Q: What are the two sequences?

A: The target, an actinomycete hemerythrin-like domain-containing protein, is: MASKAPGVMTRDMSMVHTGFLREFFLMPELVRTVFEGDRRRAEIVHDHVGLISMGLHHHHHAEDLEIWPRLLERAPEEIRPLVHGMEEHHELIGTLTTRLIQELATWRADPTLQSRTVVEGTLGELLPVVREHLNDELKYVLPLIEKHIQAEEWDAMAAANFGALPPDLLPVAVGLFMYEAEPAQVRELLDNIGEEVRVVISEMAPKAYGDYAERVYGTRTPPLWSSIATR

The starting 80-residue minibinder is: SELSLAELLRIYMILMAPASNIRYLIRFFEEKLKKGGGDDEFAKRRIRRLEKMLEIVEEKIKEVEKQFAKKKKELDDDDD

Computed backbone of the complex, before any changes:
Amino acid sequence: MASKAPGVMTRDMSMVHTGFLREFFLMPELVRTVFEGDRRRAEIVHDHVGLISMGLHHHHHAEDLEIWPRLLERAPEEIRPLVHGMEEHHELIGTLTTRLIQELATWRADPTLQSRTVVEGTLGELLPVVREHLNDELKYVLPLIEKHIQAEEWDAMAAANFGALPPDLLPVAVGLFMYEAEPAQVRELLDNIGEEVRVVISEMAPKAYGDYAERVYGTRTPPLWSSIATR
Amino acid sequence: SELSLAELLRIYMILMAPASNIRYLIRFFEEKLKKGGGDDEFAKRRIRRLEKMLEIVEEKIKEVEKQFAKKKKELDDDDD
């Protein structure tokens, strides 16, 4: 019991979910403010939405392959409807993001008011599902993860997920998830990493996300999820 | 030789994943030994093999950490 670190998985999942929620809920404004015919901005927004959607899919895929089977094996049978509900959310999100990606490609090629409205419509369907799903995972599933999955298994899964990213995107992803994390969360995240790497990550990741955010949002300091969520 | 810090970070993560999984497997067999009821010699042999594998992976991780330090120093010196 004392050997489990119930805060580690909570902090990791909270950081990741906060990052996804922030980035997704800023998408409607990004799309809405692209002027008709502005192919340069449409391209940037298209690429950004695609990247975040792919990241969420990767996150869900890892859960489907690694976490859900372990919970179904190790936790009491009465949690099975909860896991099936999470799988249904992943399926719906996958369907909506596949449609969104196709609509973004059309909008990118010809950014009209009509093609923008189609993208905005699909975002309107997607965002409530993403919010409910990510909140439900933290509230109902995370306690089961902390109880039934060992820290070493969790760390291996996390490292594998980041190791699967292209090198150009890895520092941006780390910075994206660190962006509004509490200092204690960041320190704990970095405790398992060698000092030489820790120094580099602490400098490189925030800079990478800041540069990325400036390109996408026009600012190195986009609105925080905590600010967006109160609306 | 011309690896960026970002490429080194990716290699680091690729190596950390098996290191963490090996540590889990060692803990798994150690717990089996505590509970008994299984083949203790099989579990002990598996632990020894896993420890050797972990040593190899950890040595590679140390090599990557050294490359981080060298690359960081090179970039800092170029700014001077």

Q: Where do they meet?

A: Two binder helices lie against a largely helical target surface, mainly Q150 to P171 and N192 to M204. Mutations are always in the binder, and residues numbered above 80 belong to the target. All structures and binding effects here are model predictions, so experiments might disagree. Each mutant is compared with the template, the best design so far.

Q: Do A to P at position 6 and R to K at position 27 compromise recognition?

A: No, predicted recognition improves. Near the first helix's start, where proline is often tolerated, P6 keeps alanine's contacts with P167 and P171 and adds M204. K27 preserves the salt bridge to E152 and also packs against it. Either could help, and both enter the template.

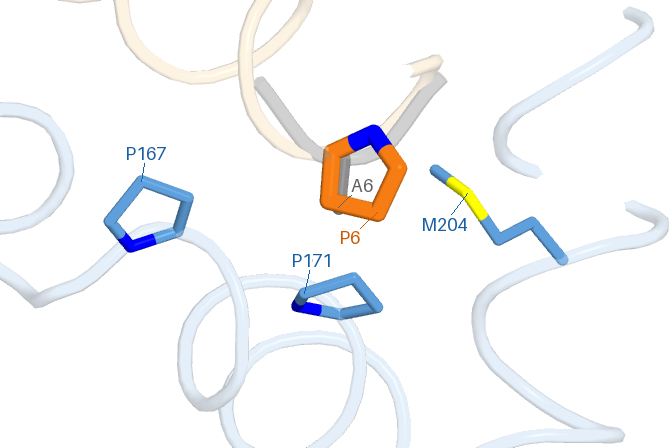
Binder A6 (gray) becomes P6 (orange) beside target P167, P171 and M204 (blue). Here and below, any dashes link polar atoms that lie close in one sampled model; the discussion ignores those that don't recur across predictions.

Q: Y to F at position 12 with E to D at position 65: stronger or weaker?

A: Much weaker, by prediction. F12 still touches I193 and V197 but, lacking the hydroxyl, loses the hydrogen bond to G194's backbone. That loss may outweigh D65's new hydrogen bonds to the E196 and V197 backbone.

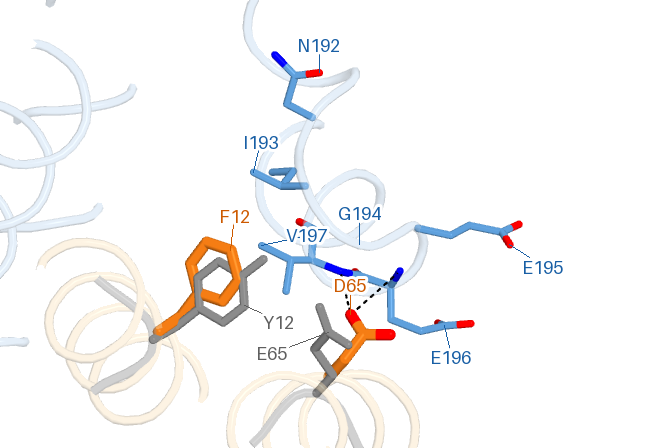
F12 and D65 replace Y12 and E65 near target G194, E196 and V197.

Q: Imagine R to Y at position 23 and A to Q at position 69. How does affinity compare?

A: Predicted affinity is far lower. Position 23 only grazes E152 either way, and position 69 still rests against E196, so the contacts leave this unexplained.

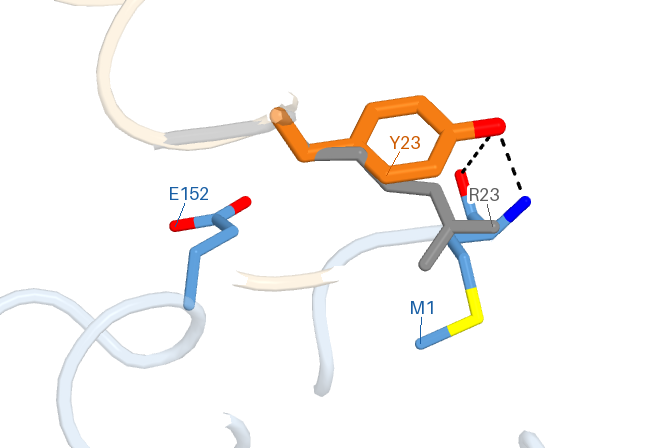
Y23 replaces R23 near target M1 and E152.

Q: How do you rate R to Q at position 10 with F to I at position 68?

A: Very harmful, the predictions suggest. Q10 keeps arginine's hydrogen bonds to the G163 and L165 backbone, but the smaller I68 holds V200 and loses V197. Elsewhere, L9 leaves L170, L5 gains M204, and D76 approaches the like-charged E203. Poorer hydrophobic packing may contribute.

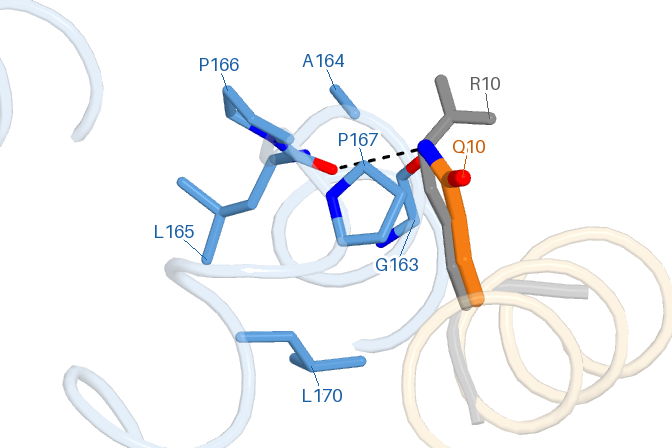
Q10 replaces R10 beside target G163, L165 and P167.

Q: Verdict on Y to E at position 24 and K to D at position 27?

A: Strongly detrimental in the model, with no reliable pose. The template's Y24 lies against Q150, E152 and E153, while K27 pairs with E152. Two new acids would probably repel this acidic patch.

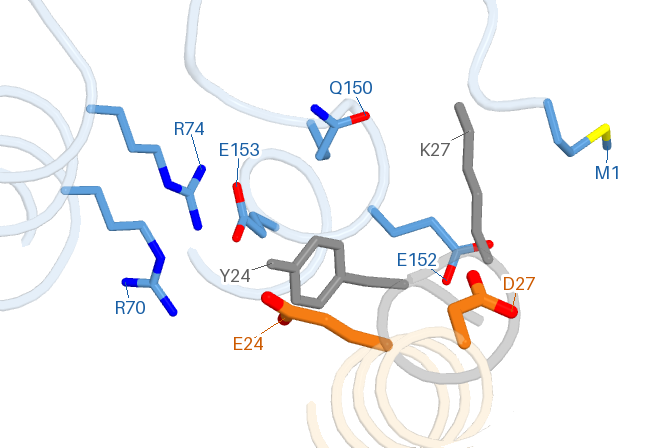
E24 and D27 replace Y24 and K27 near target Q150, E152 and E153.

Q: Do R to L at position 10 and Y to D at position 24 weaken the interaction?

A: Yes, the predicted interaction weakens greatly, and placement is uncertain. Leucine's side chain cannot donate arginine's hydrogen bonds, and aspartate would put negative charge beside E152 and E153.

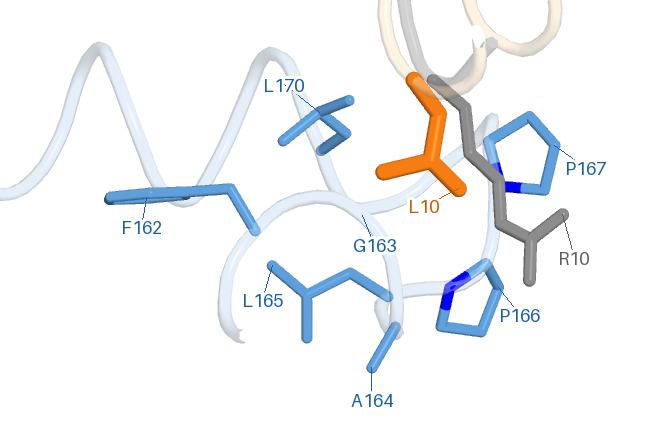
L10 replaces R10 near target G163 and L165, overlaid on the template's pose.

Q: Does R to L at position 10 with Y to M at position 24 compromise recognition?

A: Yes, severely, in a prediction that again lacks a dependable pose. Methionine is neutral, so added negative charge cannot explain this one. Losing R10's hydrogen bonds, Y24's broad ring, or both might.

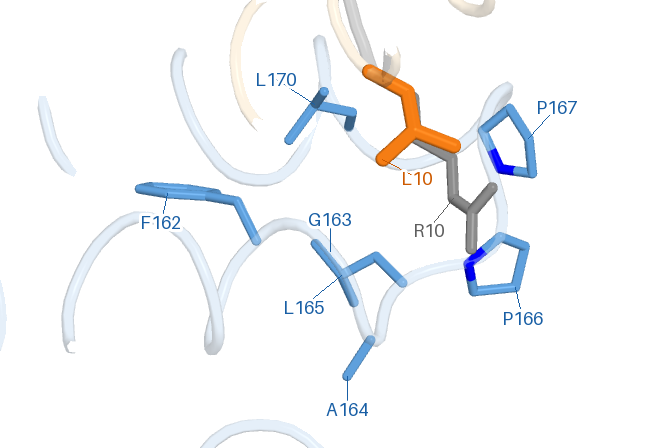
L10 replaces R10 beside target G163, L165 and P167.

Q: R to S at position 10 with M to D at position 16: stronger or weaker?

A: Much weaker, the model says, without settling on a pose. Serine is probably too short to reach the backbone that R10 binds. Aspartate also introduces a charge where M16 brushes A159 and N192.

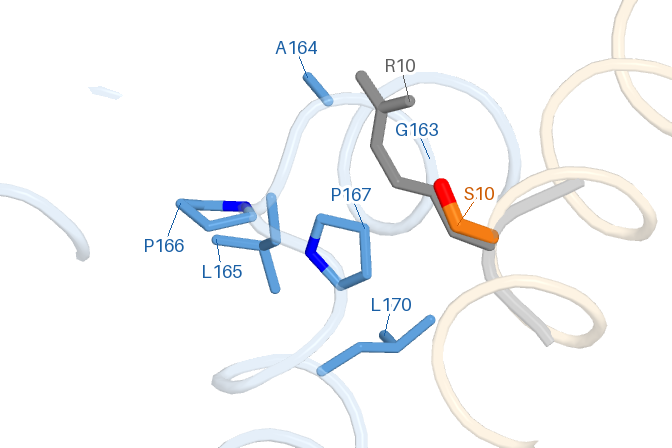
S10 replaces R10 near target G163 and L165.

Q: Suppose we make E to P at position 7 and F to L at position 68. How does affinity compare?

A: Expected affinity falls steeply, and no trustworthy pose emerges. E7 touches P167, and a second consecutive proline could distort that end of the binder. Leucine may also cover V197 and V200 less fully than phenylalanine.

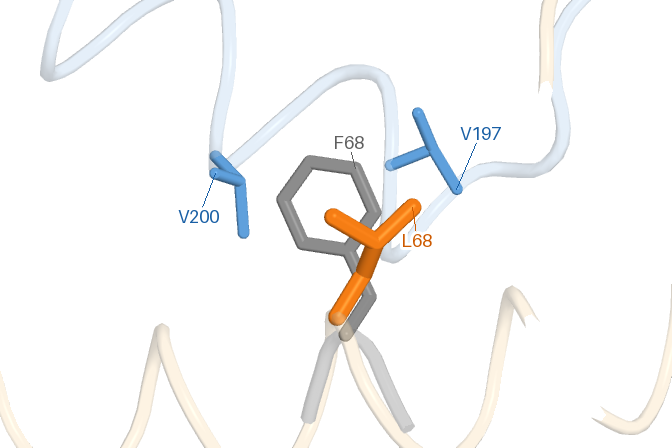
L68 replaces F68 beside target V197 and V200.

Q: How do you rate L to V at position 9 with Y to D at position 24?

A: Most likely very harmful, with the modelled placement unresolved. L9 nestles among L170, I201 and M204, which the shorter valine may struggle to reach. D24 again brings an acid to an acidic surface.

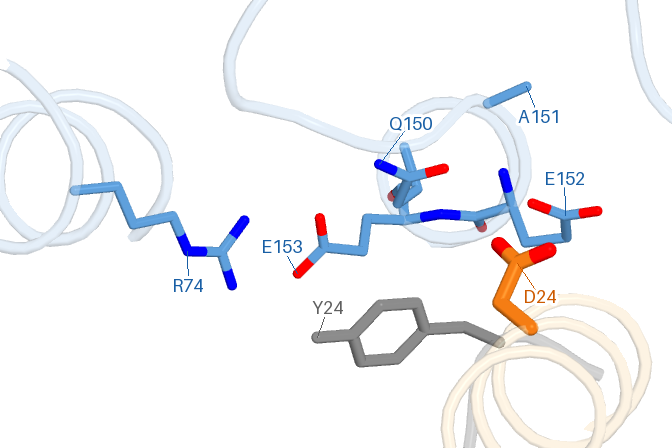
D24 replaces Y24 near target Q150, E152 and E153, overlaid on the template's pose.

Q: Verdict on R to Y at position 10 and M to L at position 13?

A: Strongly detrimental, as computed. Y10 keeps the hydrogen bond to G163 but loses the one to L165. L13 adds L170 to its F162 contact and L5 gains M204, yet P6 loses P167 and M204, and E7 loses P167. The helix's start seems to sit less snugly.

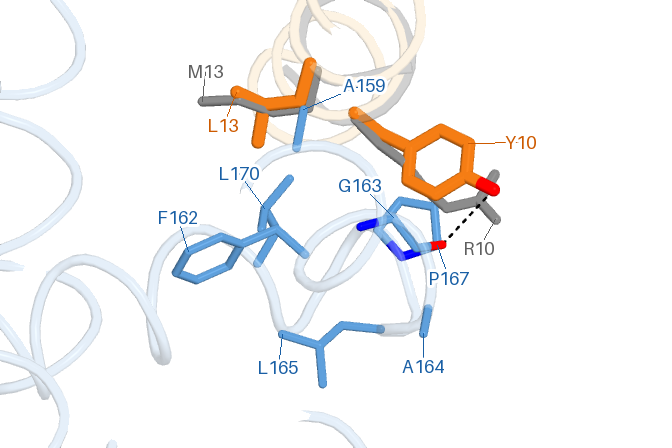
Y10 and L13 replace R10 and M13 near target F162, G163 and L170.

Q: Do M to R at position 13 and F to L at position 68 weaken the interaction?

A: Yes, sharply, in the model, which cannot place the binder confidently. M13 lies against F162, where burying a charge is probably costly, and position 68 loses its ring over the two valines.

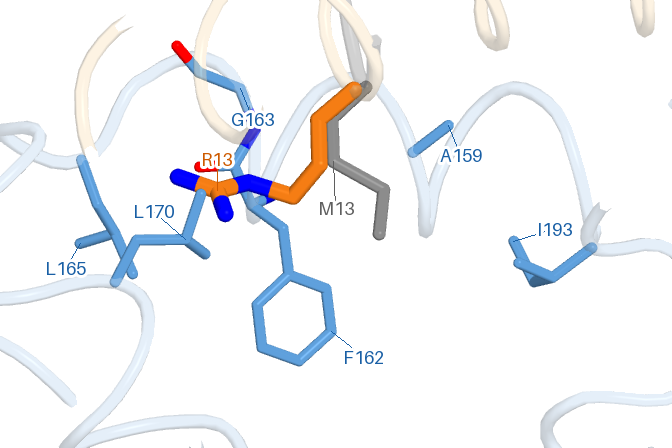
R13 replaces M13 near target F162 and L170, overlaid on the template's pose.

Q: Do R to K at position 23 and F to I at position 68 compromise recognition?

A: Yes, predicted recognition suffers badly. K23 keeps arginine's charge and its marginal contact with E152. As in the earlier I68 mutant, position 68 loses V197 and L9 loses L170. The repetition casts suspicion on isoleucine, though it is never tested alone.

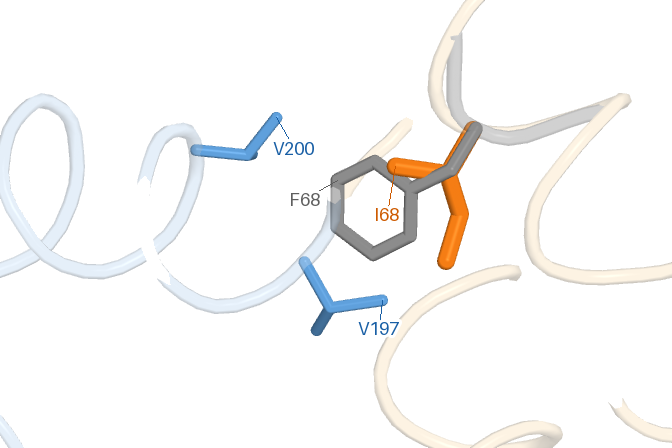
I68 replaces F68 beside target V197 and V200.

Q: M to K at position 13 with I to V at position 14: stronger or weaker?

A: Predicted binding is much weaker, with no convincing pose. Lysine, like arginine, would bring charge to hydrophobic F162, while valine shortens the side chain resting on G163.

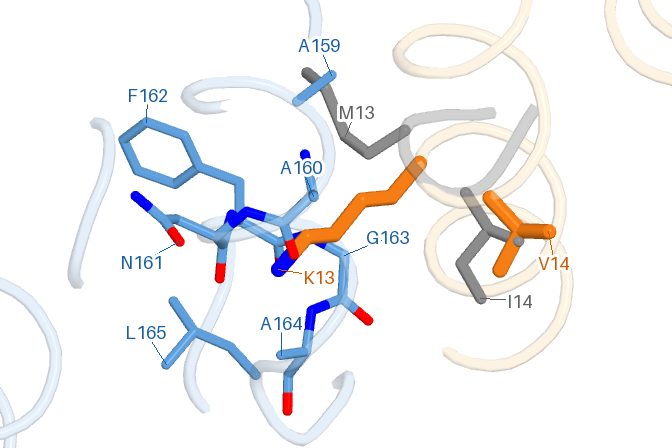
K13 and V14 replace M13 and I14 near target F162 and G163, overlaid on the template's pose.

Q: Imagine L to E at position 9 and N to L at position 21. How does affinity compare?

A: It is predicted to be far lower, and the pose is uncertain. N21 only skims E152 and A156, so the likelier cause is glutamate entering L9's hydrophobic surroundings.

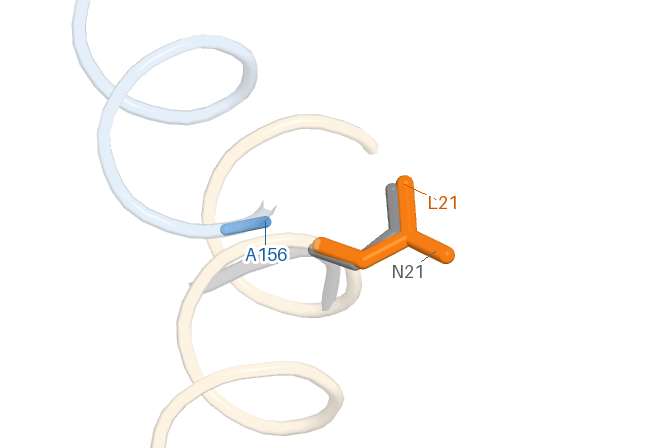
L21 replaces N21 near target A156, overlaid on the template's pose.

Q: How do you rate E to P at position 7 with M to F at position 16?

A: Very harmful, by prediction. P7 still touches P167, and F16 turns methionine's glancing contacts into packing against A159, N192 and I193. The contacts don't explain the drop, though strain from proline or crowding by the ring is possible.

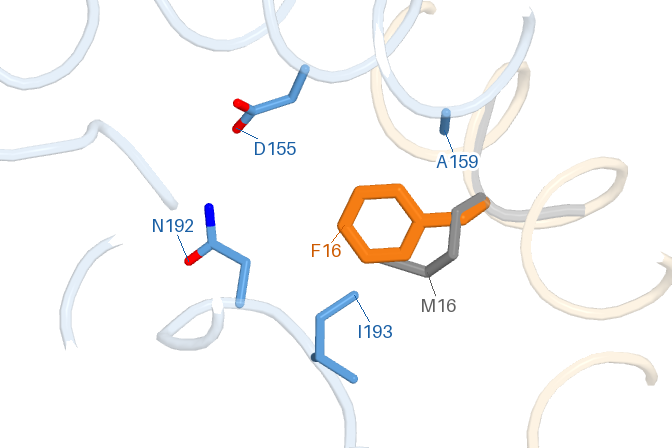
F16 replaces M16 beside target A159, N192 and I193.

Q: Verdict on M to K at position 16 and K to H at position 72?

A: About neutral in the model. K16 gains a hydrogen bond to N192's backbone. H72 stays against V200 but trades the salt bridge with E203 for a hydrogen bond. The effects may cancel or both be small, and the template stays unchanged.

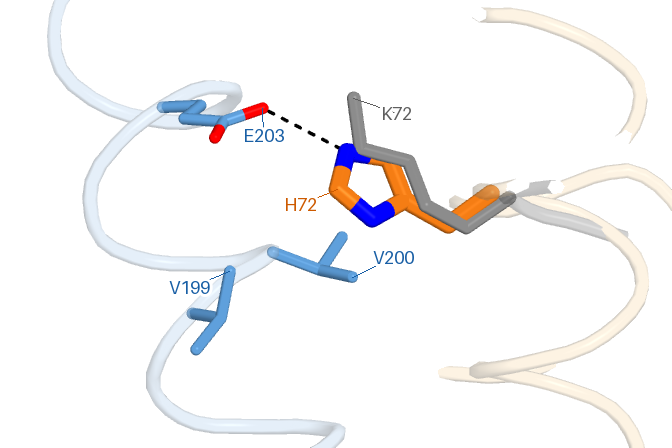
H72 replaces K72 beside target V200 and E203.

Q: Do M to F at position 13 and I to Q at position 14 weaken the interaction?

A: No, the predicted interaction tightens. F13 keeps F162 and also reaches A159 and L170, plausibly filling that hydrophobic patch better. Q14 still rests on G163, and its amide adds a hydrogen bond to the backbone there. Their shares cannot be separated, and both are carried forward.

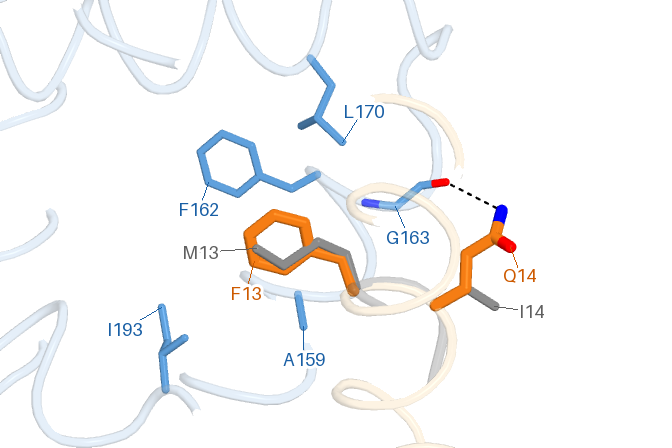
F13 and Q14 replace M13 and I14 beside target A159, F162, G163 and L170.

Q: Which design is best overall?

A: That last mutant, carrying P6, F13, Q14 and K27. It is predicted to bind far better than the starting design, with a confidently modelled interface. Its sequence is: SELSLPELLRIYFQLMAPASNIRYLIKFFEEKLKKGGGDDEFAKRRIRRLEKMLEIVEEKIKEVEKQFAKKKKELDDDDD

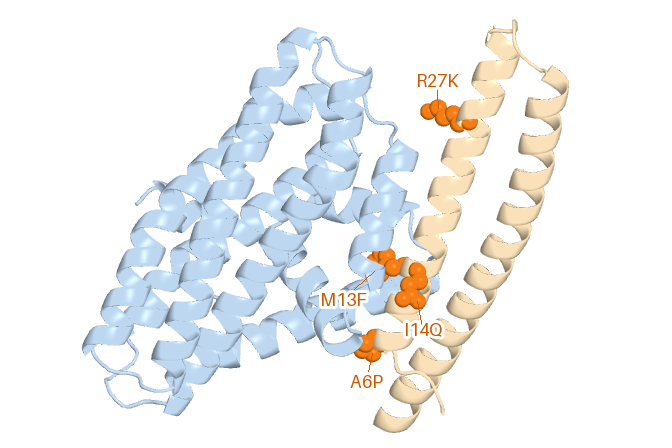
The final complex shows the target in pale blue and the binder in pale orange, with changed side chains as orange spheres.

Q: What does this target want from a binder?

A: The mutations come in pairs, so individual roles are inferences. The predictions favor well-fitted hydrophobic side chains: P6 against P167, P171 and M204, L9 among L170, I201 and M204, F13 at F162, and F68 across V197 and V200. They also favor hydrogen-bond donors that reach the target's backbone, namely R10 at G163 and L165, Q14 at G163, and Y12 at G194. At the acidic patch around E152, they favor aromatic Y24 and positive K27, while position 72 appears to accept lysine or histidine beside E203.

They argue against charges at 9 or 13, acids at 24 or 27, proline at 7, smaller side chains at 9 or 68, and replacing R10 or removing Y12's hydroxyl.